Mutating a minibinder against a zebrafish RRM domain

The target, the RRM domain of tRNA selenocysteine 1-associated protein 1-like from Danio rerio: FSVFVGDLTSEVDDYQLHQFFLKKFPSCKGAKVVTDPYGNSRGYGFVKFSDENEQKKALEEFQNASGLGGKPIRISIAVN

The starting binder, 78 residues long: SSAATEREYERQFIQVLAQFPWEYLQRAARIVVAVMDAVRRGRRAARRALRRARRVLAQIGGRPARRLLRLARRFVNQ

Co-folded model of the target and the binder:
């Protein structure tokens, strides 16, 4: 169960993205920030949960959340 | 505009990327980034990036990989 996370600033990496969600959502299993071949962030990534309820809660509760990279984040889900 | 078209394709790329198995997600995402950057550089760069995308996506395989390649071809050939 994954969510898309957008509007990330350039200093946000996999660890910071993972920890931001893990603090509230114990089933958060990892995060990946999309980078170009030179390692530069594209400003979005994905967060994985093992619990679907936490995926749904994150979509609602962390929508436009502040405190990660100094800019509100956007969260969405693609239908599998 | 060309920028609006690029943003629309990026949204579609993200929808397809969300369907990849987690272990392939960054690899597939880097292909999307390489293709989008190459199109900005010109048609020769775009065709080169598409050939590499085809090889990598064939190694990953599966329906999400086929969808991503089809979308990348549309983007390059627009």
């Amino acid at each position: 169960f994954s969510v898309f996370v957008g509007d990330l600033t350039s200093e946000v990496d996999d660890y910071q993205l993972h920890q931001f969600f893990l603090k509230k959502f114990p089933s958060c299993k990892g995060a990946k920030v999309v980078t170009d071949p030179y390692g530069n962030s594209r400003g979005y990534g994905f967060v994985k949960f093992s619990d679907e309820n936490e995926q749904k809660k994150a979509l609602e509760e962390f929508q436009n959340a502040s405190g990660l990279g100094g800019k509100p984040i956007r969260i969405s889900i693609a239908v599998n | 505009s060309s920028a609006a078209t690029e943003r629309e394709y990026e949204r579609q790329f993200i929808q397809v990327l969300a369907q990849f198995p987690w272990e392939y997600l960054q690899r597939a995402a880097r292909i999307v980034v390489a293709v989008m950057d190459a199109v900005r550089r010109g048609r020769r760069a775009a065709r080169r990036a598409l050939r590499r995308a085809r090889r990598v996506l064939a190694q990953i395989g599966g329906r999400p990989a086929r969808r991503l390649l089809r979308l990348a071809r549309r983007f390059v050939n627009q």

The site spans target strands carrying F4, K32, Y44 and F46, and loops that include V34 to Y38, R42, and I77 to N80. From binder helix 1, I14, L17 and A18 meet target F4, F46 and A78 respectively. From helix 2, W22 lies across target G30 to K32 and F46 to K48, and L25 rests on F46. All structures and changes in binding described here are predictions, not measurements. Each mutant is compared with the working design, the best so far.

Mutant 1. V to M at position 33, in helix 2, replaces a valine resting against target R42. By the model's reckoning, this variant binds about as well as the working design, which stays. Methionine reaches target D36 as well as R42, but binder D37 loses its salt bridge to R42, so gains and losses may cancel.

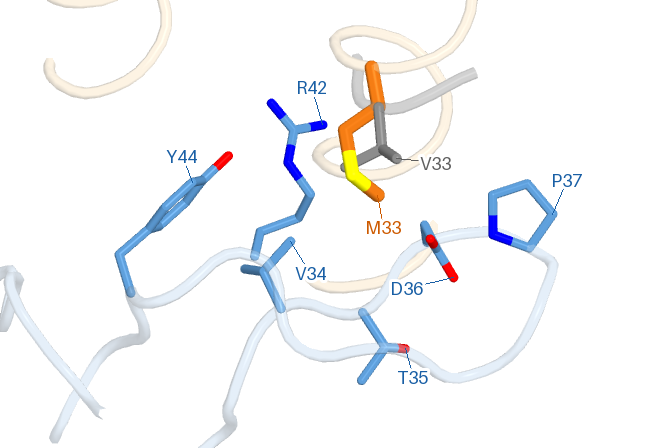
V to M at position 33 near target D36 and R42, with the old side chain gray, the new one orange and target residues blue. The close-ups each come from a single predicted structure, whose polar contacts are dashed; the discussion ignores those that don't recur across predictions.

Mutant 2. D to Q at position 37 removes the helix 2 charge paired with target R42. Once it is introduced, the predicted interaction persists essentially unaltered, and the mutation is not kept. Glutamine only grazes target D36 and P37, suggesting that the salt bridge contributes little here.

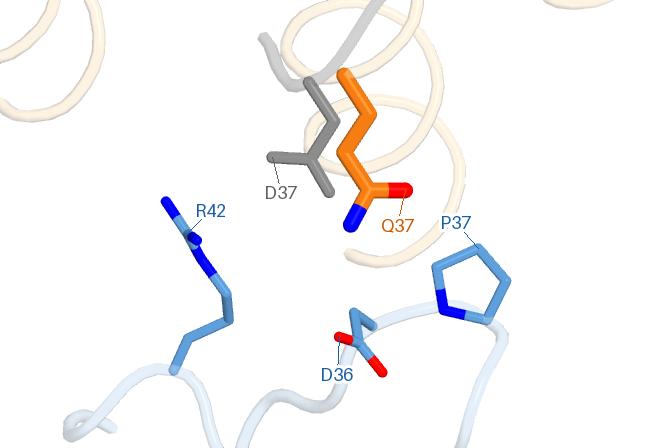
D to Q at position 37, with target D36, P37 and R42.

Mutant 3. E to A at position 10 shortens a helix 1 residue that just brushes target Y44. Applied to the working design, it is computed to be roughly binding-neutral and is set aside. Alanine makes no lasting contact, but in this design there is apparently little to lose.

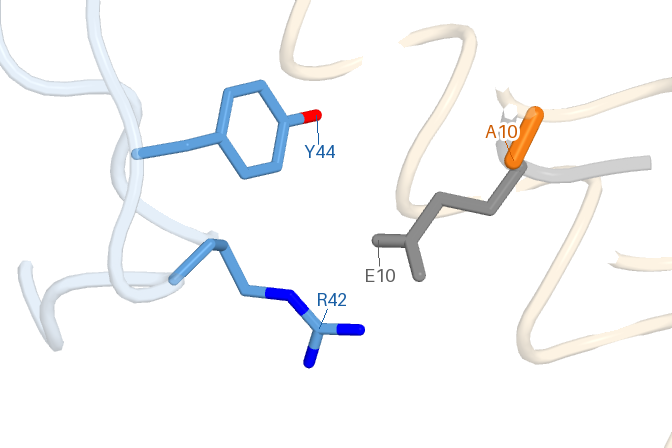
E to A at position 10, with target R42 and Y44.

Mutant 4. R to L at position 30 replaces a helix 2 arginine that skims target T35. The short version of the prediction: likely no change, so arginine stays. Leucine settles against target D36, while binder Q26 trades a hydrogen bond to the target V33 backbone for one to T35. A hydrocarbon beside a carboxylate probably earns little.

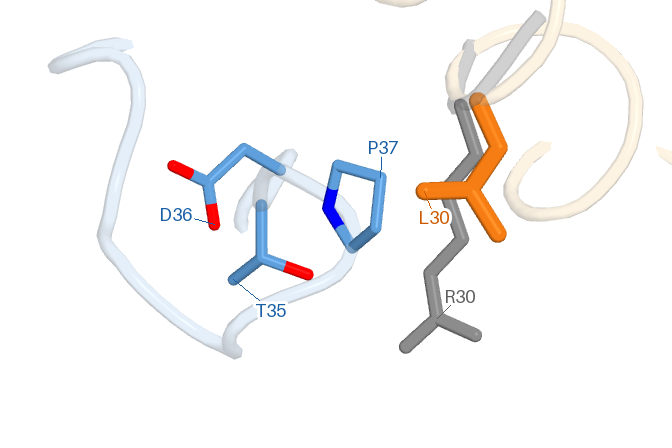
R to L at position 30, with target T35, D36 and P37.

Mutant 5. A to L at position 18 enlarges a helix 1 residue lying against target A78. By the model's reckoning, this is a much stronger binder, and it becomes the working design. Leucine keeps A78 and adds target S2, V3, F4, F46 and I77. It probably fills a largely hydrophobic hollow that alanine leaves empty, shielding that surface from water.

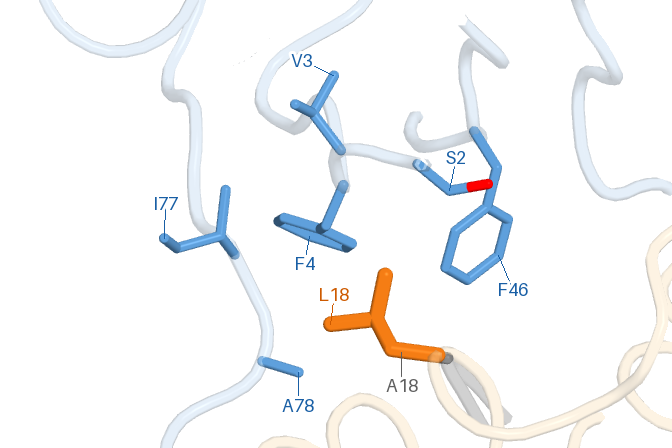
A to L at position 18, with target S2, V3, F4, F46, I77 and A78.

Mutant 6. Q to H at position 19 changes a helix 1 residue with no persistent target contact. With histidine in place, the modelled interaction strengthens, and the mutation is carried forward. The ring makes only glancing contact with target A78 and V79, too little to explain the gain.

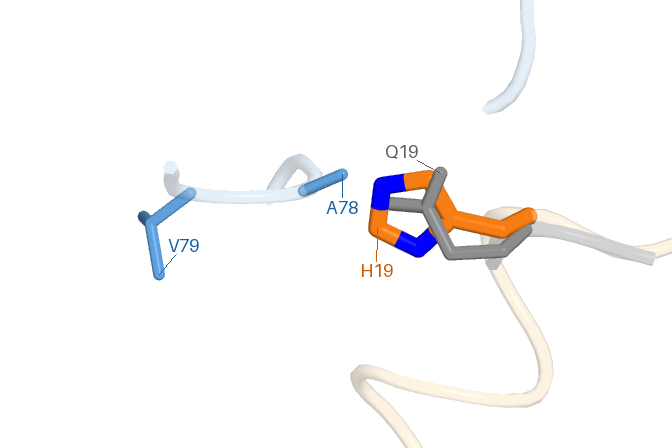
Q to H at position 19, with target A78 and V79.

Mutant 7. V to P at position 33 replaces a valine now touching target D36 and R42. This mutation is predicted to disfavor binding and is dropped. Proline meets target V34 and R42, but it lacks the backbone NH that a helix uses for hydrogen bonding, so it may strain helix 2.

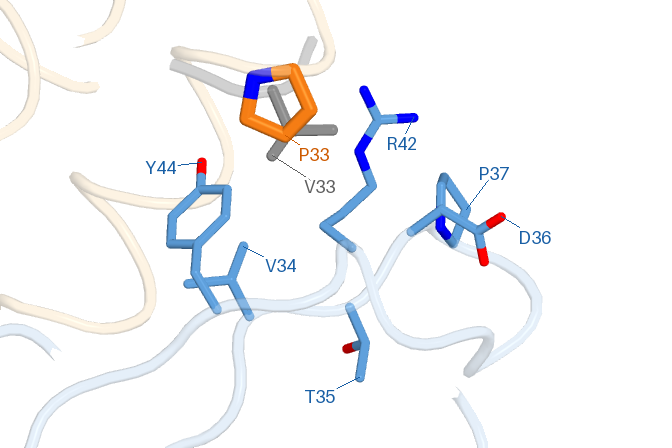
V to P at position 33, near target V34, D36 and R42.

Mutant 8. Q to D at position 15 alters a helix 1 glutamine that lies on target A78 and hydrogen bonds to the backbone of I77 and V79. The short version: binding is expected to worsen, so glutamine stays. Aspartate hardly reaches those residues. Its side chain cannot normally donate a hydrogen bond, and its charge may sit poorly beside backbone carbonyls.

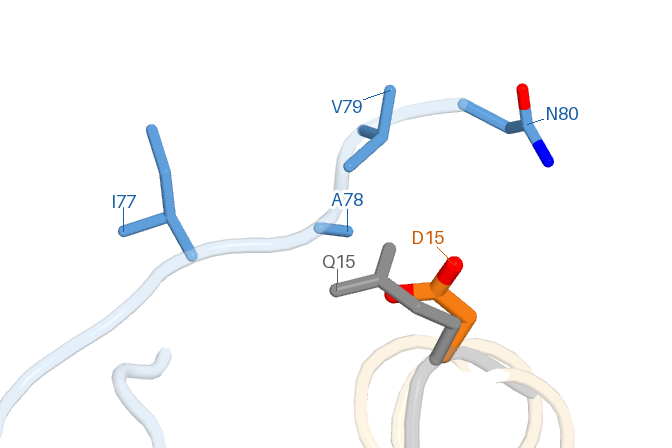
Q to D at position 15, with target I77 to N80.

Mutant 9. A to I at position 29 enlarges a helix 2 residue in contact with target V34. The model rates this variant a stronger binder, making it the working design. Isoleucine spans target K32, V34 and F46, plausibly burying more nonpolar surface. Other contacts shift too: binder E10 gains a hydrogen bond to target Y44, while binder Q15 loses its bond to I77 and D37 its salt bridge to R42.

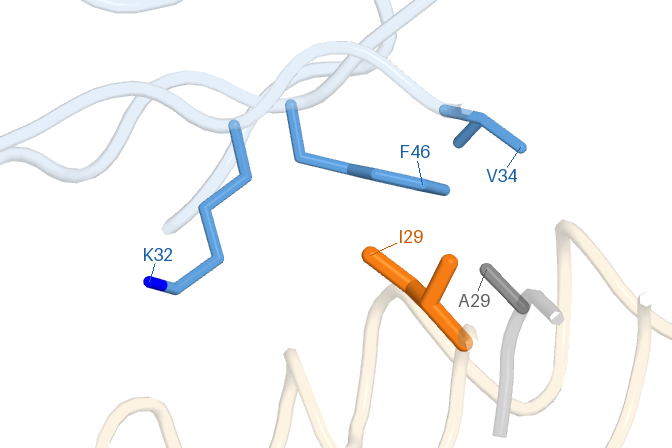
A to I at position 29, with target K32, V34 and F46.

Mutant 10. E to D at position 10 shortens a glutamate that now forms a salt bridge with target R42 and both leans on and hydrogen bonds to Y44. Once aspartate is introduced, the computed interaction weakens sharply, and glutamate is retained. The charge is the same, but aspartate scarcely touches either partner, so reach seems decisive. Alanine was presumably tolerated in mutant 3 because these interactions had not yet formed.

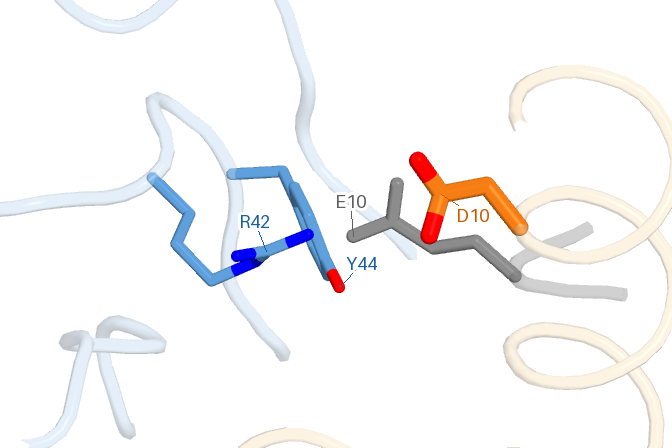
E to D at position 10, with target R42 and Y44.

Mutant 11. Q to T at position 26 changes a helix 2 residue lying against target K32. Applied to the working design, it is about neutral for predicted binding and is not adopted. Threonine hydrogen bonds to K32, perhaps exchanging one modest contact for another.

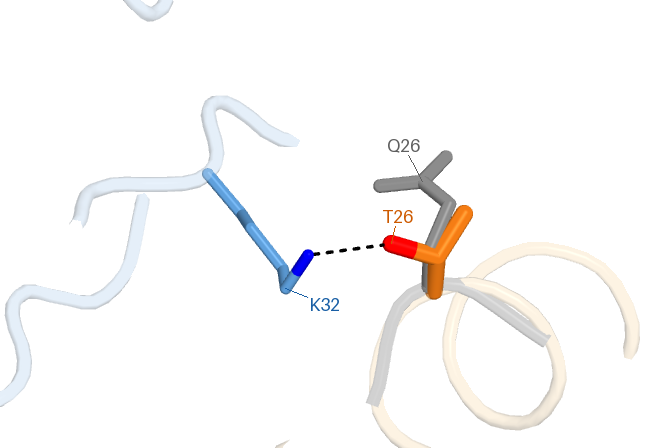
Q to T at position 26, with target K32.

Mutant 12. L to G at position 18 removes the side chain nestled among target S2, V3, F4, F46, I77 and A78. In short, the prediction is much worse binding, so leucine stays. Glycine retains only faint contact with S2, F46 and A78. The hollow is presumably vacant again, and glycine also tends to destabilize helices.

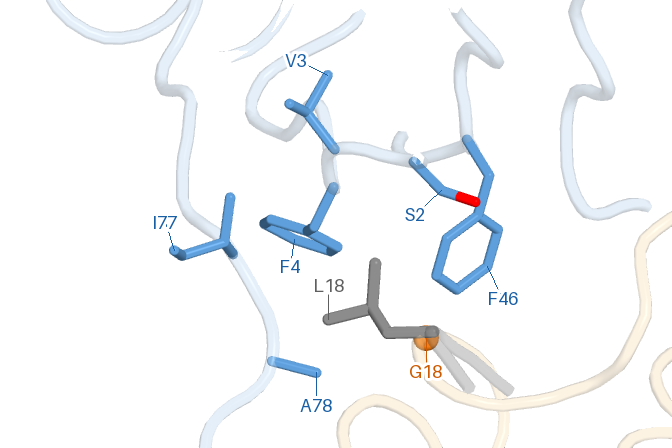
L to G at position 18, near target S2, F4, F46 and A78.

Mutant 13. L to F at position 18 puts an aromatic ring in place of the same leucine, between target F4, F46 and A78. By the model's reckoning, this is a far weaker binder, and it is discarded. Phenylalanine keeps most of leucine's neighbors but loses F4, and binder Q15 comes off target A78. Taken with alanine and glycine, this suggests a hollow that needs filling but cannot comfortably take a rigid ring.

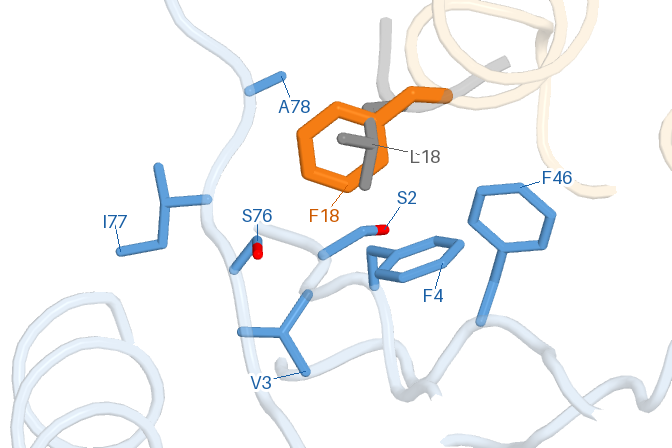
L to F at position 18, near target F4, F46, I77 and A78.

Mutant 14. V to F at position 33 enlarges a valine that now sits against target D36 and P37. With this mutation, the predicted interaction weakens, and valine remains. The ring adds target V34 and R42, but binder Q15, L18 and I29 lose contact with target A78, I77 and F46 respectively. Rigid bulk here may lever the binder away from better packing elsewhere.

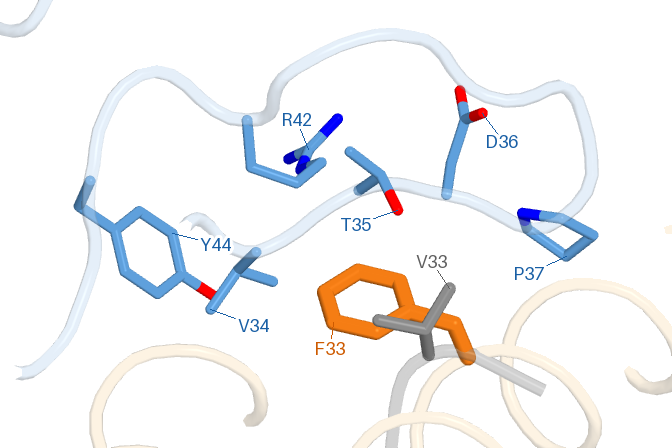
V to F at position 33, near target V34, D36, P37 and R42.

Mutant 15. V to P at position 33 returns, this time with binder I29 present and the valine against target D36 and P37. It is computed to disfavor binding strongly and is not kept. Proline touches target V34, T35, D36 and R42, so contact is not lacking. Helix distortion is again the likely cost.

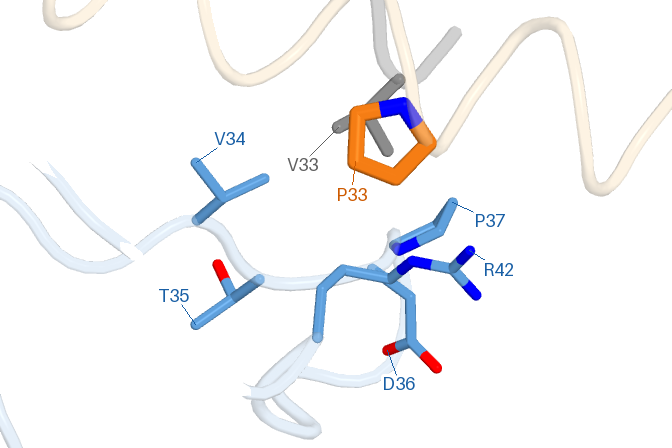
V to P at position 33, with target V34 to P37 and R42.

Mutant 16. This combines Q to N at position 15, L to M at position 17 and V to M at position 33. The old glutamine touches target A78 and hydrogen bonds to the V79 backbone, the leucine rests on F46, and the valine on D36 and P37. The short version: better binding is expected, and all three enter the working design. Asparagine keeps the backbone bond and lies against V79, perhaps because its amide can donate where aspartate cannot. Binder M17 stays on target F46, and M33 meets V34, D36 and R42. Binder R11 and I14 also gain contact with V79, and R11 bonds to the N80 backbone, although L18 leaves A78 and I29 leaves F46. A closer hold on the V79 loop may explain the gain, but no single mutation can be credited.

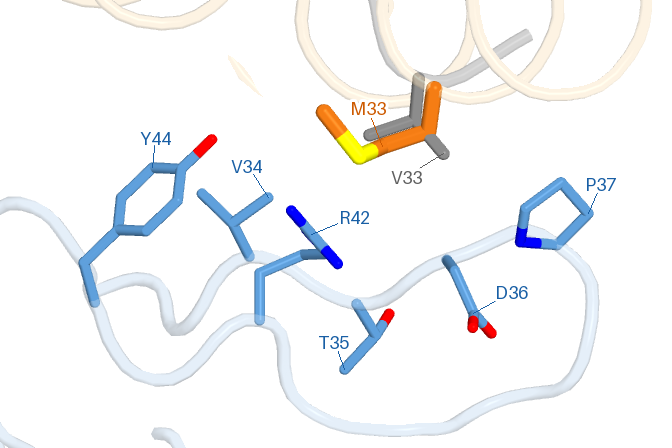
V to M at position 33, near target V34, D36 and R42.

Mutant 17. This combines N to Q at position 15, Q to D at position 26 and I to M at position 29, whose old side chains touch target V79, K32 and V34 respectively. The model finds it about as good a binder as the working design, which stands. Glutamine preserves the V79 backbone bond, aspartate forms a salt bridge with K32, and methionine spans K32, V34 and F46. Binder R11 and I14 lose the loop contacts they had just gained, which may offset these additions.

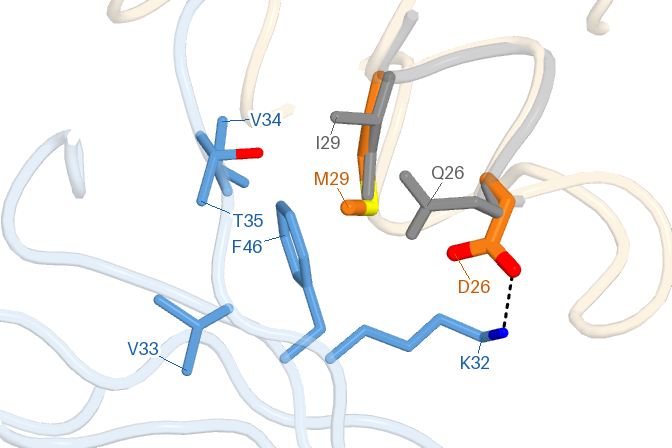
I to M at position 29 and Q to D at position 26, near target K32, V34 and F46.

The best design overall is mutant 16, with a confidently modelled interface and far better predicted binding than the start. It carries N15, M17, L18, H19, I29 and M33.

Its sequence: SSAATEREYERQFINVMLHFPWEYLQRAIRIVMAVMDAVRRGRRAARRALRRARRVLAQIGGRPARRLLRLARRFVNQ

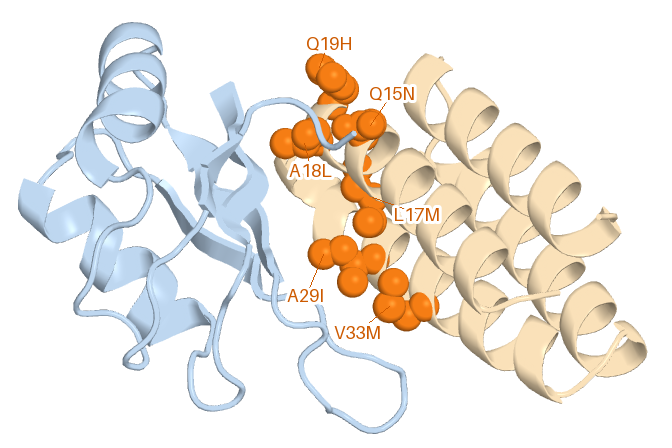
The final complex, with the target pale blue, the binder pale orange and side chains that differ from the start as orange spheres.

The predictions favor a well-fitted hydrophobic center over target F4 and F46. Leucine at binder position 18 gives the largest gain, and isoleucine at 29 extends the packing at target V34. Binder I14, W22 and L25 complete this surface, though none was mutated. Around it, the predictions favor glutamate at 10, long enough to reach target R42 and Y44, and a neutral amide at 15 for the V79 backbone. Histidine at 19 helps for unclear reasons, valine or methionine suits 33, and the changes tried at 26, 30 and 37 make little difference. They disfavor glycine or phenylalanine at 18, aspartate at 10 or 15, and proline or phenylalanine at 33.